# Side-chain substitutions in an antibody Fv against SpoVG

The binder covered a surface of the bacterial putative septation protein SpoVG made of strands, their adjoining loops and the edge of a helix. This surface mixed charged side chains, many of them arginines, with aromatic and aliphatic patches.

Target sequence: MEITDIQFRHLNEEGRLRALVSVTFDRTFAVHDIKVIDGPERLFLAMPSRRMPDGRYRDIVHPVGSEMREKLEQAVLKEYRQTVESRNG

Starting Fv: VH: EVQLVESGGGLVQPGGSLRLSCAASGFTFFENFMNWVRQAPGKGLEWVGQIENFEHDGTTHYAESVKGRFTISRDDSKNSLYLQMNSLKTEDTAVYYCARLEYGSEYGMDYWGQGTTVTVSS VL: DIVMTQTPLSLSVTPGQPASISCKSSQSVLDDGGINLLNWVLQKPGQSPQRLIYEASNRASGVPDRFSGSGSGTDFTLKISRVEAEDVGVYYCMQGYHLDTFGQGTKLEIK

The predicted pose of the binder on its target:
């Protein structure tokens, strides 16, 4: 499964939510509202989630397995950092 | 490899307090929801509560049997989960497990610690 | 709270024979997205619990295909097509729809 497009929305350089992201896979399937979050140690990706009736959150989509999760995170964060650098610089 | 190690169990009198710890390694702690589950001697499993990840501000949820007496917290800088137990009762006697819910997924608790024993007895 | 009721509470099976465990919830655990928030957990003797089945029918990684889950809403079943000695332990269903609650457990033993 290949990441073929990454589009940022609501790009922020401050605060915990740094961006909303749309990612297209294999040029045929897009996932919206992936989040770039400023974590305690590093930036990370959070998947789109919904609030369940008991008040707890659950992801509505997620990469299966650590290999795909790492691949997705590395690609999106690389593009995020490049996008932020080009705007500041 | 994912590891969860509980500690802090012991003997305590009814009405007393005890704080349990869970040390996490082998995964990115702050991305994950964490749970406490207990098992009384010779009995089944009972969910105690959950703390959500950093994205969701560490929001906590509790079983009714412990609400108001137990407090779950986390220190993401130390990869540690805590359970503060106050106003302990004899029915709180159990092995306490910490368990990971990967990224707030619907996959259920995938890794469990070895447990720590709490005995509430006069 | 959603009460989870397992039957039987104890089960003795000849190796190679099938086993079936029922789990009934006091209210539906099917969410608005059509997902049954029902898990099966095994605790082998002297061990910590381990995940077997999530979302009623999906096997966790490393779980043999002789384990299968089925059902929806309030009625769920775990089946073991051919019981092996390593399957001994206590099986719990657990719902995650409205705060987590476990069934009472079903102890599986080998005849």
């Amino acid at each position: 499964m290949e990441i073929t497009d990454i589009q940022f929305r609501h790009l922020n350089e401050e605060g915990r939510l740094r961006a909303l992201v749309s990612v297209t896979f294999d040029r045929t399937f897009a996932v919206h509202d992936i989040k770039v979050i400023d974590g305690p140690e590093r930036l990370f990706l959070a998947m789109p989630s919904r609030r369940m009736p008991d008040g707890r959150y659950r992801d509505i989509v997620h990469p299966v397995g650590s290999e795909m999760r790492e691949k997705l995170e590395q690609a999106v964060l690389k593009e995020y950092r490049q996008t932020v650098e080009s705007r500041n610089g | 490899e994912v590891q969860l190690v509980e500690s802090g169990g012991g003997l305590v009198q009814p009405g007393g307090s005890l704080r349990l710890s869970c040390a996490a390694s082998g995964f990115t702690f702050f991305e994950n929801f964490m749970n406490w589950v207990r098992q009384a001697p010779g009995k089944g499993l009972e969910w105690v509560g959950q703390i959500e990840n950093f994205e969701h501000d560490g929001t906590t949820h509790y079983a009714e049997s412990v609400k108001g007496r137990f407090t779950i917290s986390r220190d993401d800088s130390k990869n540690s989960l805590y359970l503060q137990m106050n106003s302990l009762k004899t029915e709180d006697t159990a092995v306490y497990y910490c368990a990971r819910l990967e990224y707030g997924s619907e996959y259920g608790m995938d890794y469990w610690g070895q447990g720590t024993t709490v005995t509430v007895s006069s | 709270d959603i009460v989870m009721t397992q039957t039987p509470l104890s089960l003795s099976v000849t190796p190679g024979q099938p086993a079936s465990i029922s789990c009934k919830s006091s209210q539906s655990v099917l969410d608005d997205g059509g997902i049954n928030l029902l898990n099966w957990v095994l605790q082998k003797p002297g061990q910590s619990p381990q995940r077997l089945i999530y979302e009623a029918s999906n096997r966790a990684s490393g779980v043999p295909d002789r384990f299968s889950g089925s059902g929806s809403g309030t009625d769920f079943t775990l089946k073991i097509s051919r019981v092996e000695a390593e399957d001994v332990g206590v099986y719990y269903c657990m719902q995650g729809y409205h705060l987590d609650t476990f069934g009472q457990g079903t102890k599986l033993e080998i005849k």

All structures and outcomes described here were predicted by computation, and none was measured. Binder residues are marked VH or VL, and numbering runs sequentially along each chain instead of following an antibody scheme.

## 1. VH F30Y

The first mutant changed F to Y at position 30 of VH, where the CDR-H1 ring rested against target P40, E41 and F44. Computed binding was essentially unchanged, and phenylalanine stayed. Tyrosine met the same residues, so its hydroxyl apparently added little.

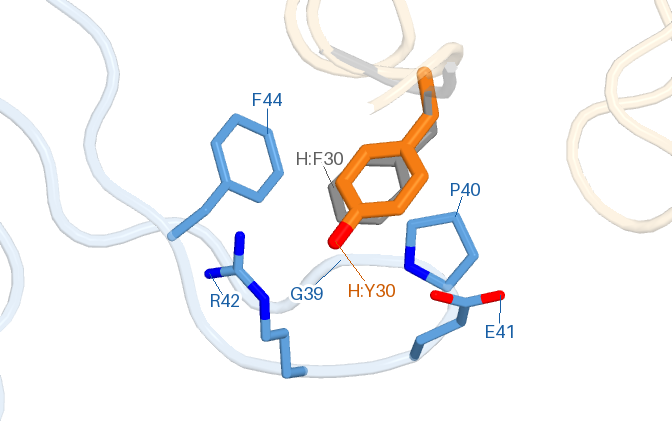
VH F30Y beside target P40, E41 and F44, with the old side chain gray, the new one orange and the target blue. These views use one predicted model apiece and draw its polar contacts as dashes; the text goes by what most predictions agree on, which may be fewer bonds.

## 2. VH F30D

The same ring was replaced by substituting F to D at position 30 of VH. The predicted effect was negative. Aspartate reached target F44 but lost P40 and E41, probably because a short acid covered the patch poorly and sat near the like charge of E41.

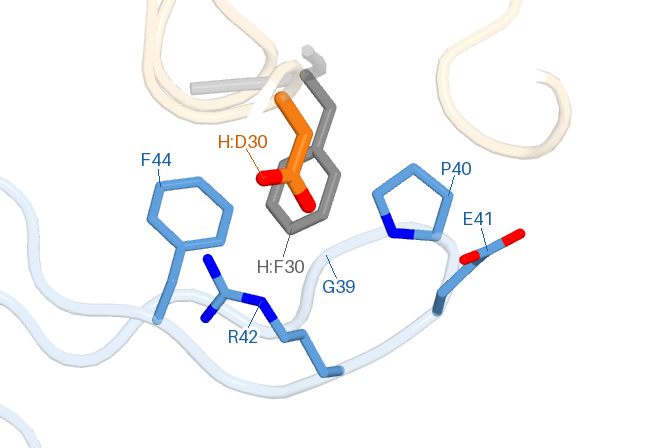
VH F30D with target P40, E41 and F44.

## 3. VH F30M and E106Y, VL L99G

This mutant combined F to M at position 30 and E to Y at position 106 of VH with L to G at position 99 of VL. The old residues touched the target's P40 patch, R58 and D54, respectively. Computed binding went down sharply. No reliable bound structure emerged, leaving the cause unresolved.

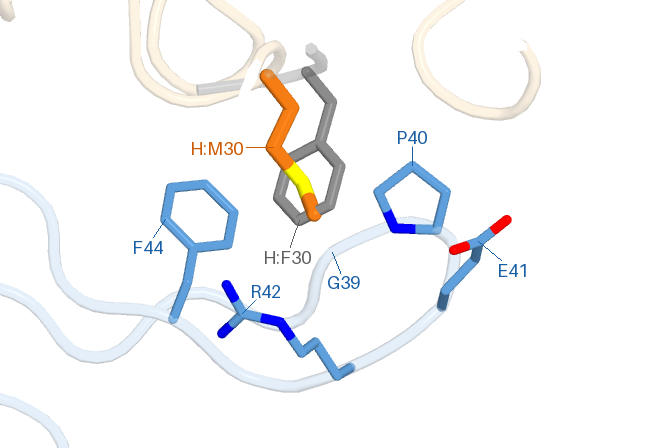
VH F30M near target P40, E41 and F44.

## 4. VH S105G

In CDR-H3, S to G at position 105 of VH removed a side chain that only grazed target R58. Predicted binding was stronger, making this the best design so far. Glycine itself made little contact, but VH Y103 now leaned on target H62, and VH E106 hydrogen-bonded to it. Glycine's backbone freedom may have let its neighbors settle.

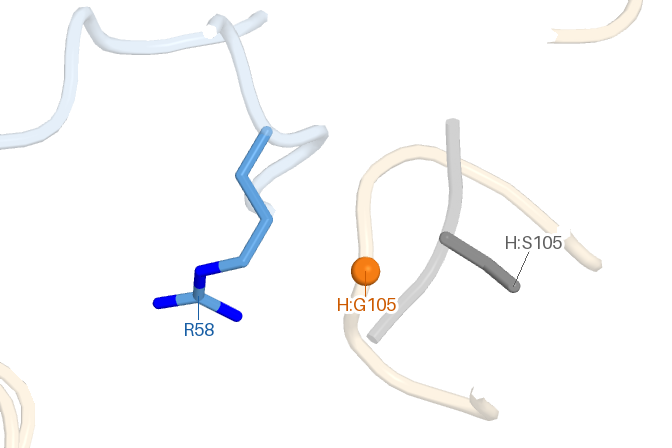
VH S105G near target R58, with the old binder laid onto the new pose.

## 5. VH E52Y and H56V

The substitutions were E to Y at position 52 and H to V at position 56 of VH, in CDR-H2. The glutamate had hydrogen-bonded to the backbone of target Y57, and the histidine lay against that residue. The calculation strongly disfavored the pair and could not place the binder with confidence. Disturbing both contacts with Y57 may have been too costly.

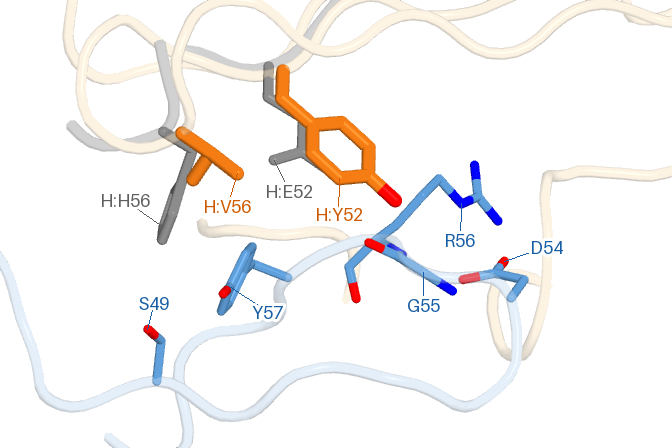
VH E52Y and H56V near target R56 and Y57, with the mutant laid onto the earlier pose.

## 6. VH E52L, VL Y97L and L99G

Here E to L at position 52 of VH accompanied Y to L at position 97 and L to G at position 99 of VL. VH E52 had bonded to target Y57, VL Y97 skimmed target M52 through D54, and VL L99 held D54 through packing and a backbone hydrogen bond.

The combination was computed to be unfavorable. VL L97 met target P53 and VL G99 made backbone bonds to D54 and R56, but VH L52 scarcely reached Y57. Losing that polar contact and the VL L99 side chain plausibly outweighed the gains.

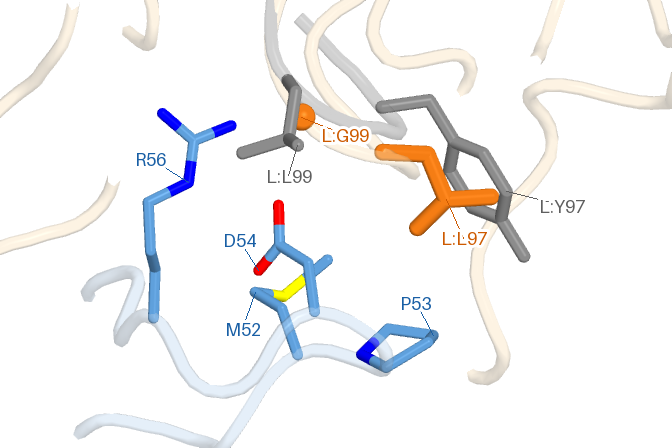
VL Y97L and L99G with target M52, P53, D54 and R56.

## 7. VH F54K, VL D31Q and L99H

This mutant carried F to K at position 54 of VH, plus D to Q at position 31 and L to H at position 99 of VL. VH F54 had nestled among target R16, I37, G39, P40 and F44. VL D31 paired with target R50 and R58, and VL L99 touched D54.

Predicted binding was far weaker, with no dependable pose. Lysine beside target R16 may have been repelled, although the other substitutions could also have been responsible.

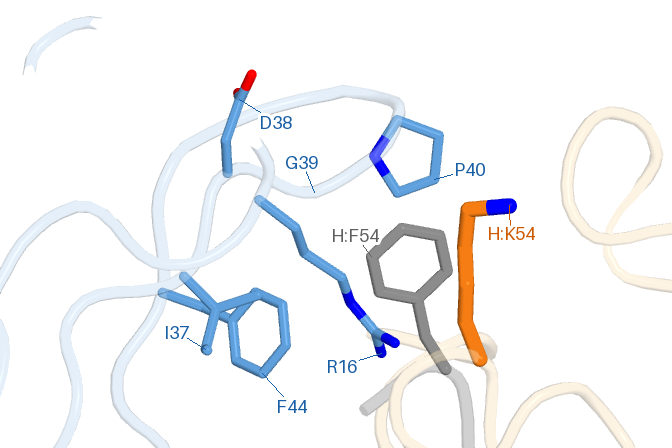
VH F54K among target R16, I37, P40 and F44.

## 8. VH D57T, VL D31S

Two acids became neutral: D to T at position 57 of VH and D to S at position 31 of VL. The first had formed a salt bridge with target R16, the second with R50 and R58. Computed binding went down. Threonine only brushed R16 and serine had no stable partner, suggesting that small hydroxyl groups could not replace the charge at one or both sites.

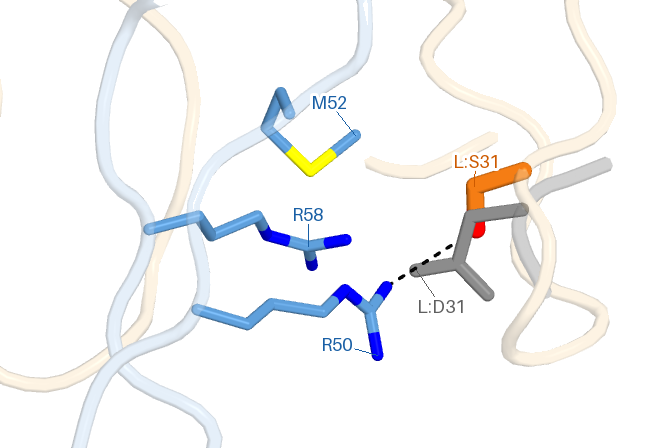
VL D31S with target R50, M52 and R58.

## 9. VH F54Y

Substituting F to Y at position 54 of VH added a hydroxyl to the ring lying against target R16, P40 and F44. The predicted effect was neutral, and the mutant was not kept. Tyrosine preserved the packing and bonded to the backbone of target D38. Hydrogen bonds lost from VH E55 to target R16 and from VH E106 to target H62 perhaps offset this.

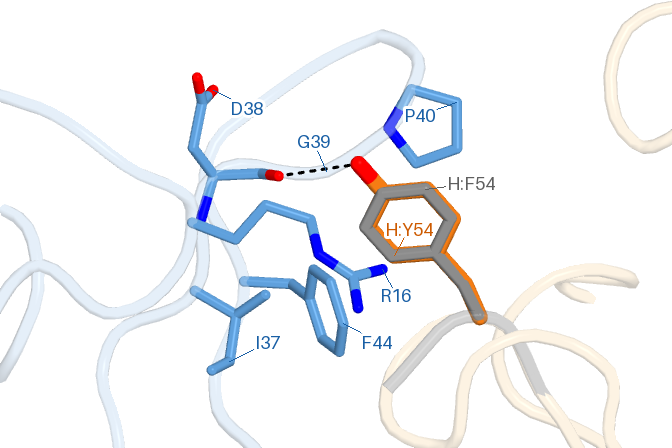
VH F54Y with target R16, D38, P40 and F44.

## 10. VH F30Y and F54I

Both rings touching target P40 and F44 changed: F to Y at position 30 and F to I at position 54 of VH. Computed binding held about level, so the best design so far stood. Isoleucine kept target R16, P40 and F44 but lost I37 and G39, while tyrosine extended to G39 and E41. A ring at VH 54 seemed dispensable, at least in this pairing.

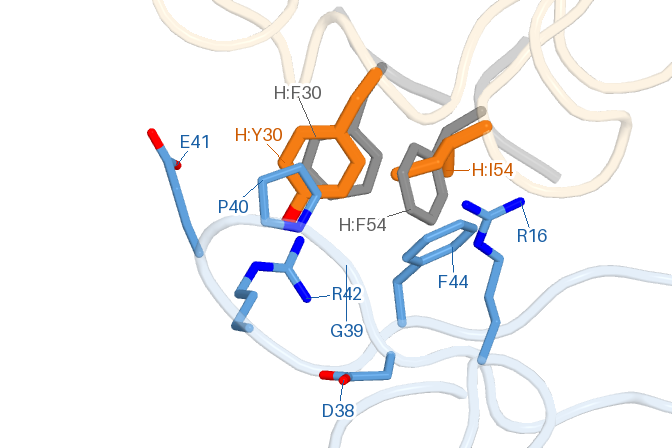
VH F30Y and F54I around target R16, G39, P40 and F44.

## 11. VH N32Y, F54Y and E106N

Three VH substitutions came together: N to Y at position 32, F to Y at position 54 and E to N at position 106. VH N32 had no lasting contact, VH F54 occupied the patch by target P40, and VH E106 engaged target R58 and H62.

The calculation favored this mutant, and all three were carried forward. VH Y32 hydrogen-bonded to target R69, VH N106 bonded to target R58, and VH G104 paired backbones with target D59. Since VH Y54 alone had been neutral, the new link to R69 was a plausible contributor, though it was never isolated.

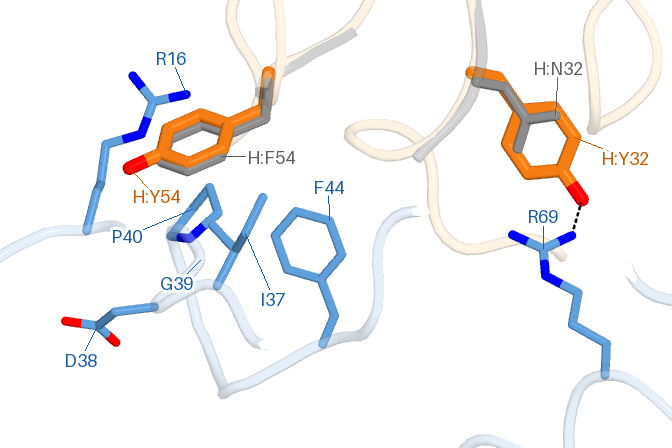
VH N32Y and F54Y with target R16, P40, F44 and R69.

## 12. VH Y103H

Changing Y to H at position 103 of VH shrank a ring that spanned target H62, P63 and R69. Predicted binding was weaker. Histidine retained only R69, and the hydrogen bonds from VH Y32 and N106 disappeared, although VH E31 gained a salt bridge to target R42. The larger ring probably both covered this surface and steadied its neighbors.

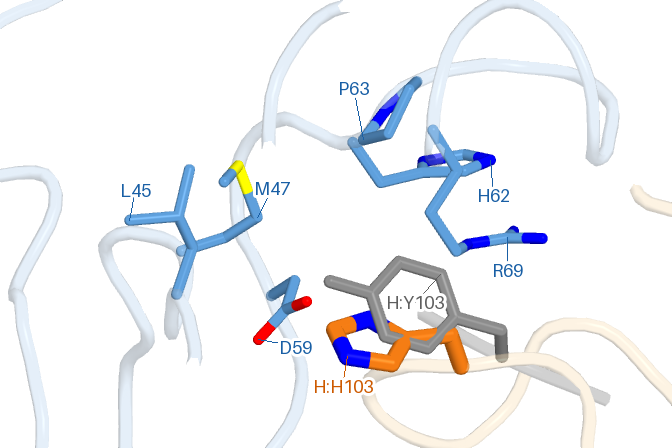
VH Y103H against target H62, P63 and R69.

## 13. VH Y54L and G105S

This mutant paired Y to L at position 54 with G to S at position 105 of VH. The tyrosine had covered target R16, G39, P40 and F44, while the glycine hardly met R58. The predicted effect was strongly negative.

Leucine lost target G39 and F44, whereas serine gained hydrogen bonds to target R58 and D59. Serine had already ranked below glycine, so its extra contacts may have come at a cost in loop shape, compounded by leucine's reduced packing.

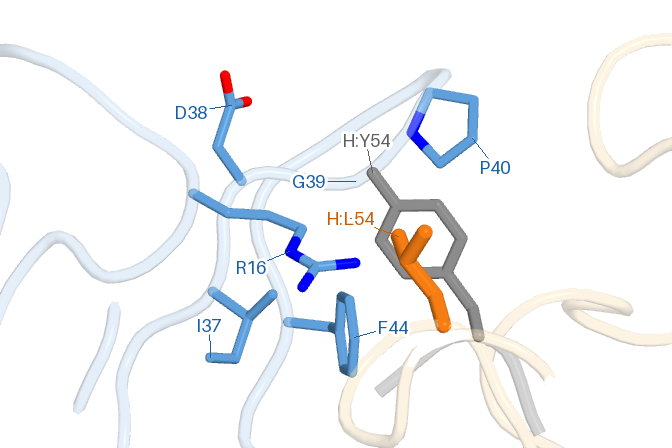
VH Y54L with target R16, G39, P40 and F44.

## 14. VH N106E, VL H98Q

The substitutions were N to E at position 106 of VH, where asparagine bonded to target R58, and H to Q at position 98 of VL, where histidine rested on target D54. Computed binding went up, and both were kept. VH E106 packed against and hydrogen-bonded to target H62. VL Q98 made only faint contact with D54, while VL L99 gained a backbone bond to target R56. Either the H62 contact or a resettled CDR-L3 could have accounted for the gain.

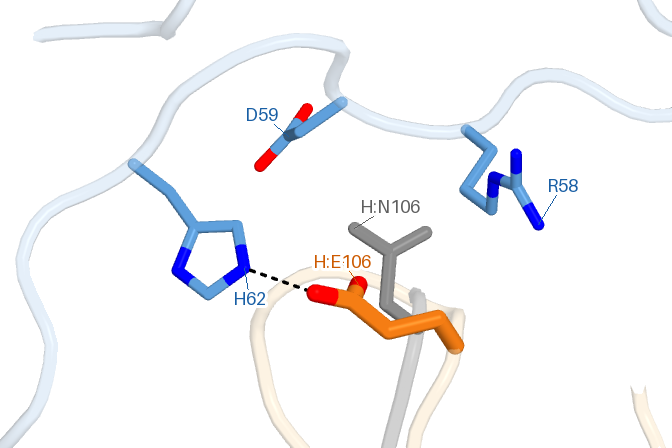
VH N106E near target R58, D59 and H62.

## 15. VH G105E and Y107T, VL Y97K

Here G to E at position 105 and Y to T at position 107 of VH joined Y to K at position 97 of VL. VH Y107 had lain against target H62, while VH G105 and VL Y97 merely brushed target R58 and D54. The set was computed to be unfavorable.

Neither new VH residue held a steady contact, and VL K97 remained peripheral. Hydrogen bonds from VH G104 to target D59 and from VH E106 to target H62 were among those lost, suggesting that CDR-H3 had shifted.

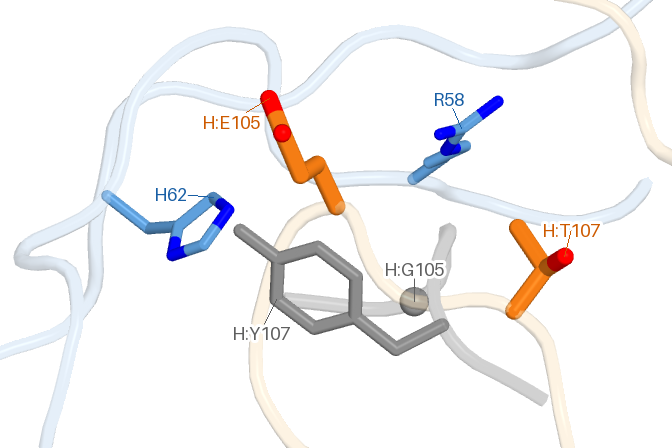
VH G105E and Y107T near target R58 and H62, with the old binder laid onto the new pose.

## The best design and what the predictions favored

Mutant 14 ranked highest, with a confidently modelled interface and far stronger predicted binding than the start. It carried VH Y32, Y54 and G105 and VL Q98, with VH 106 back at its starting glutamate.

Final Fv: VH: EVQLVESGGGLVQPGGSLRLSCAASGFTFFEYFMNWVRQAPGKGLEWVGQIENYEHDGTTHYAESVKGRFTISRDDSKNSLYLQMNSLKTEDTAVYYCARLEYGGEYGMDYWGQGTTVTVSS VL: DIVMTQTPLSLSVTPGQPASISCKSSQSVLDDGGINLLNWVLQKPGQSPQRLIYEASNRASGVPDRFSGSGSGTDFTLKISRVEAEDVGVYYCMQGYQLDTFGQGTKLEIK

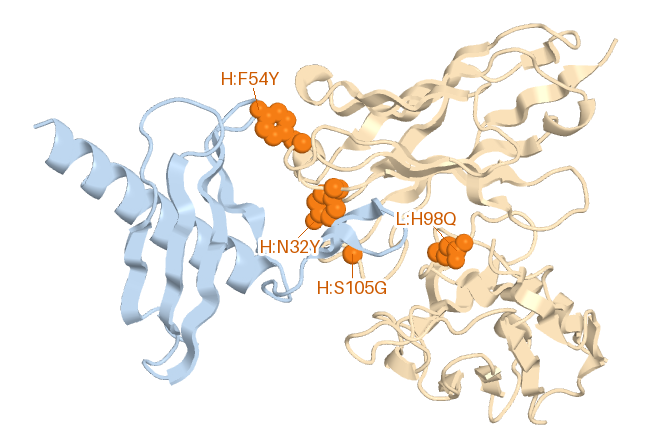
The final complex, with the target pale blue, the binder pale orange and side chains that differ from the start as orange spheres.

The predictions favored acids facing the target's basic residues. In the final model, VH E31, E55 and D57 paired with target R69, K35 and R16, while VL D31, D32 and D100 paired with target R58, R50 and R56.

The patch at target P40 and F44 suited phenylalanine or tyrosine at VH 30 and 54, with isoleucine tolerated at 54 alongside VH Y30. Around target H62 and R69, single substitutions supported tyrosine at VH 103 and glycine at VH 105. Support for VH Y32, E52, H56 and Y107 and for VL Q98 and L99 came only from combined changes.

The calculation argued against charge at VH 30 and probably VH 54, a smaller ring at VH 103, a side chain at VH 105, and neutralizing VH D57 and VL D31 together. Overall, it favored a binder that matched the arginines with acids, covered the nonpolar patches with bulky side chains and kept a glycine at VH 105 in CDR-H3.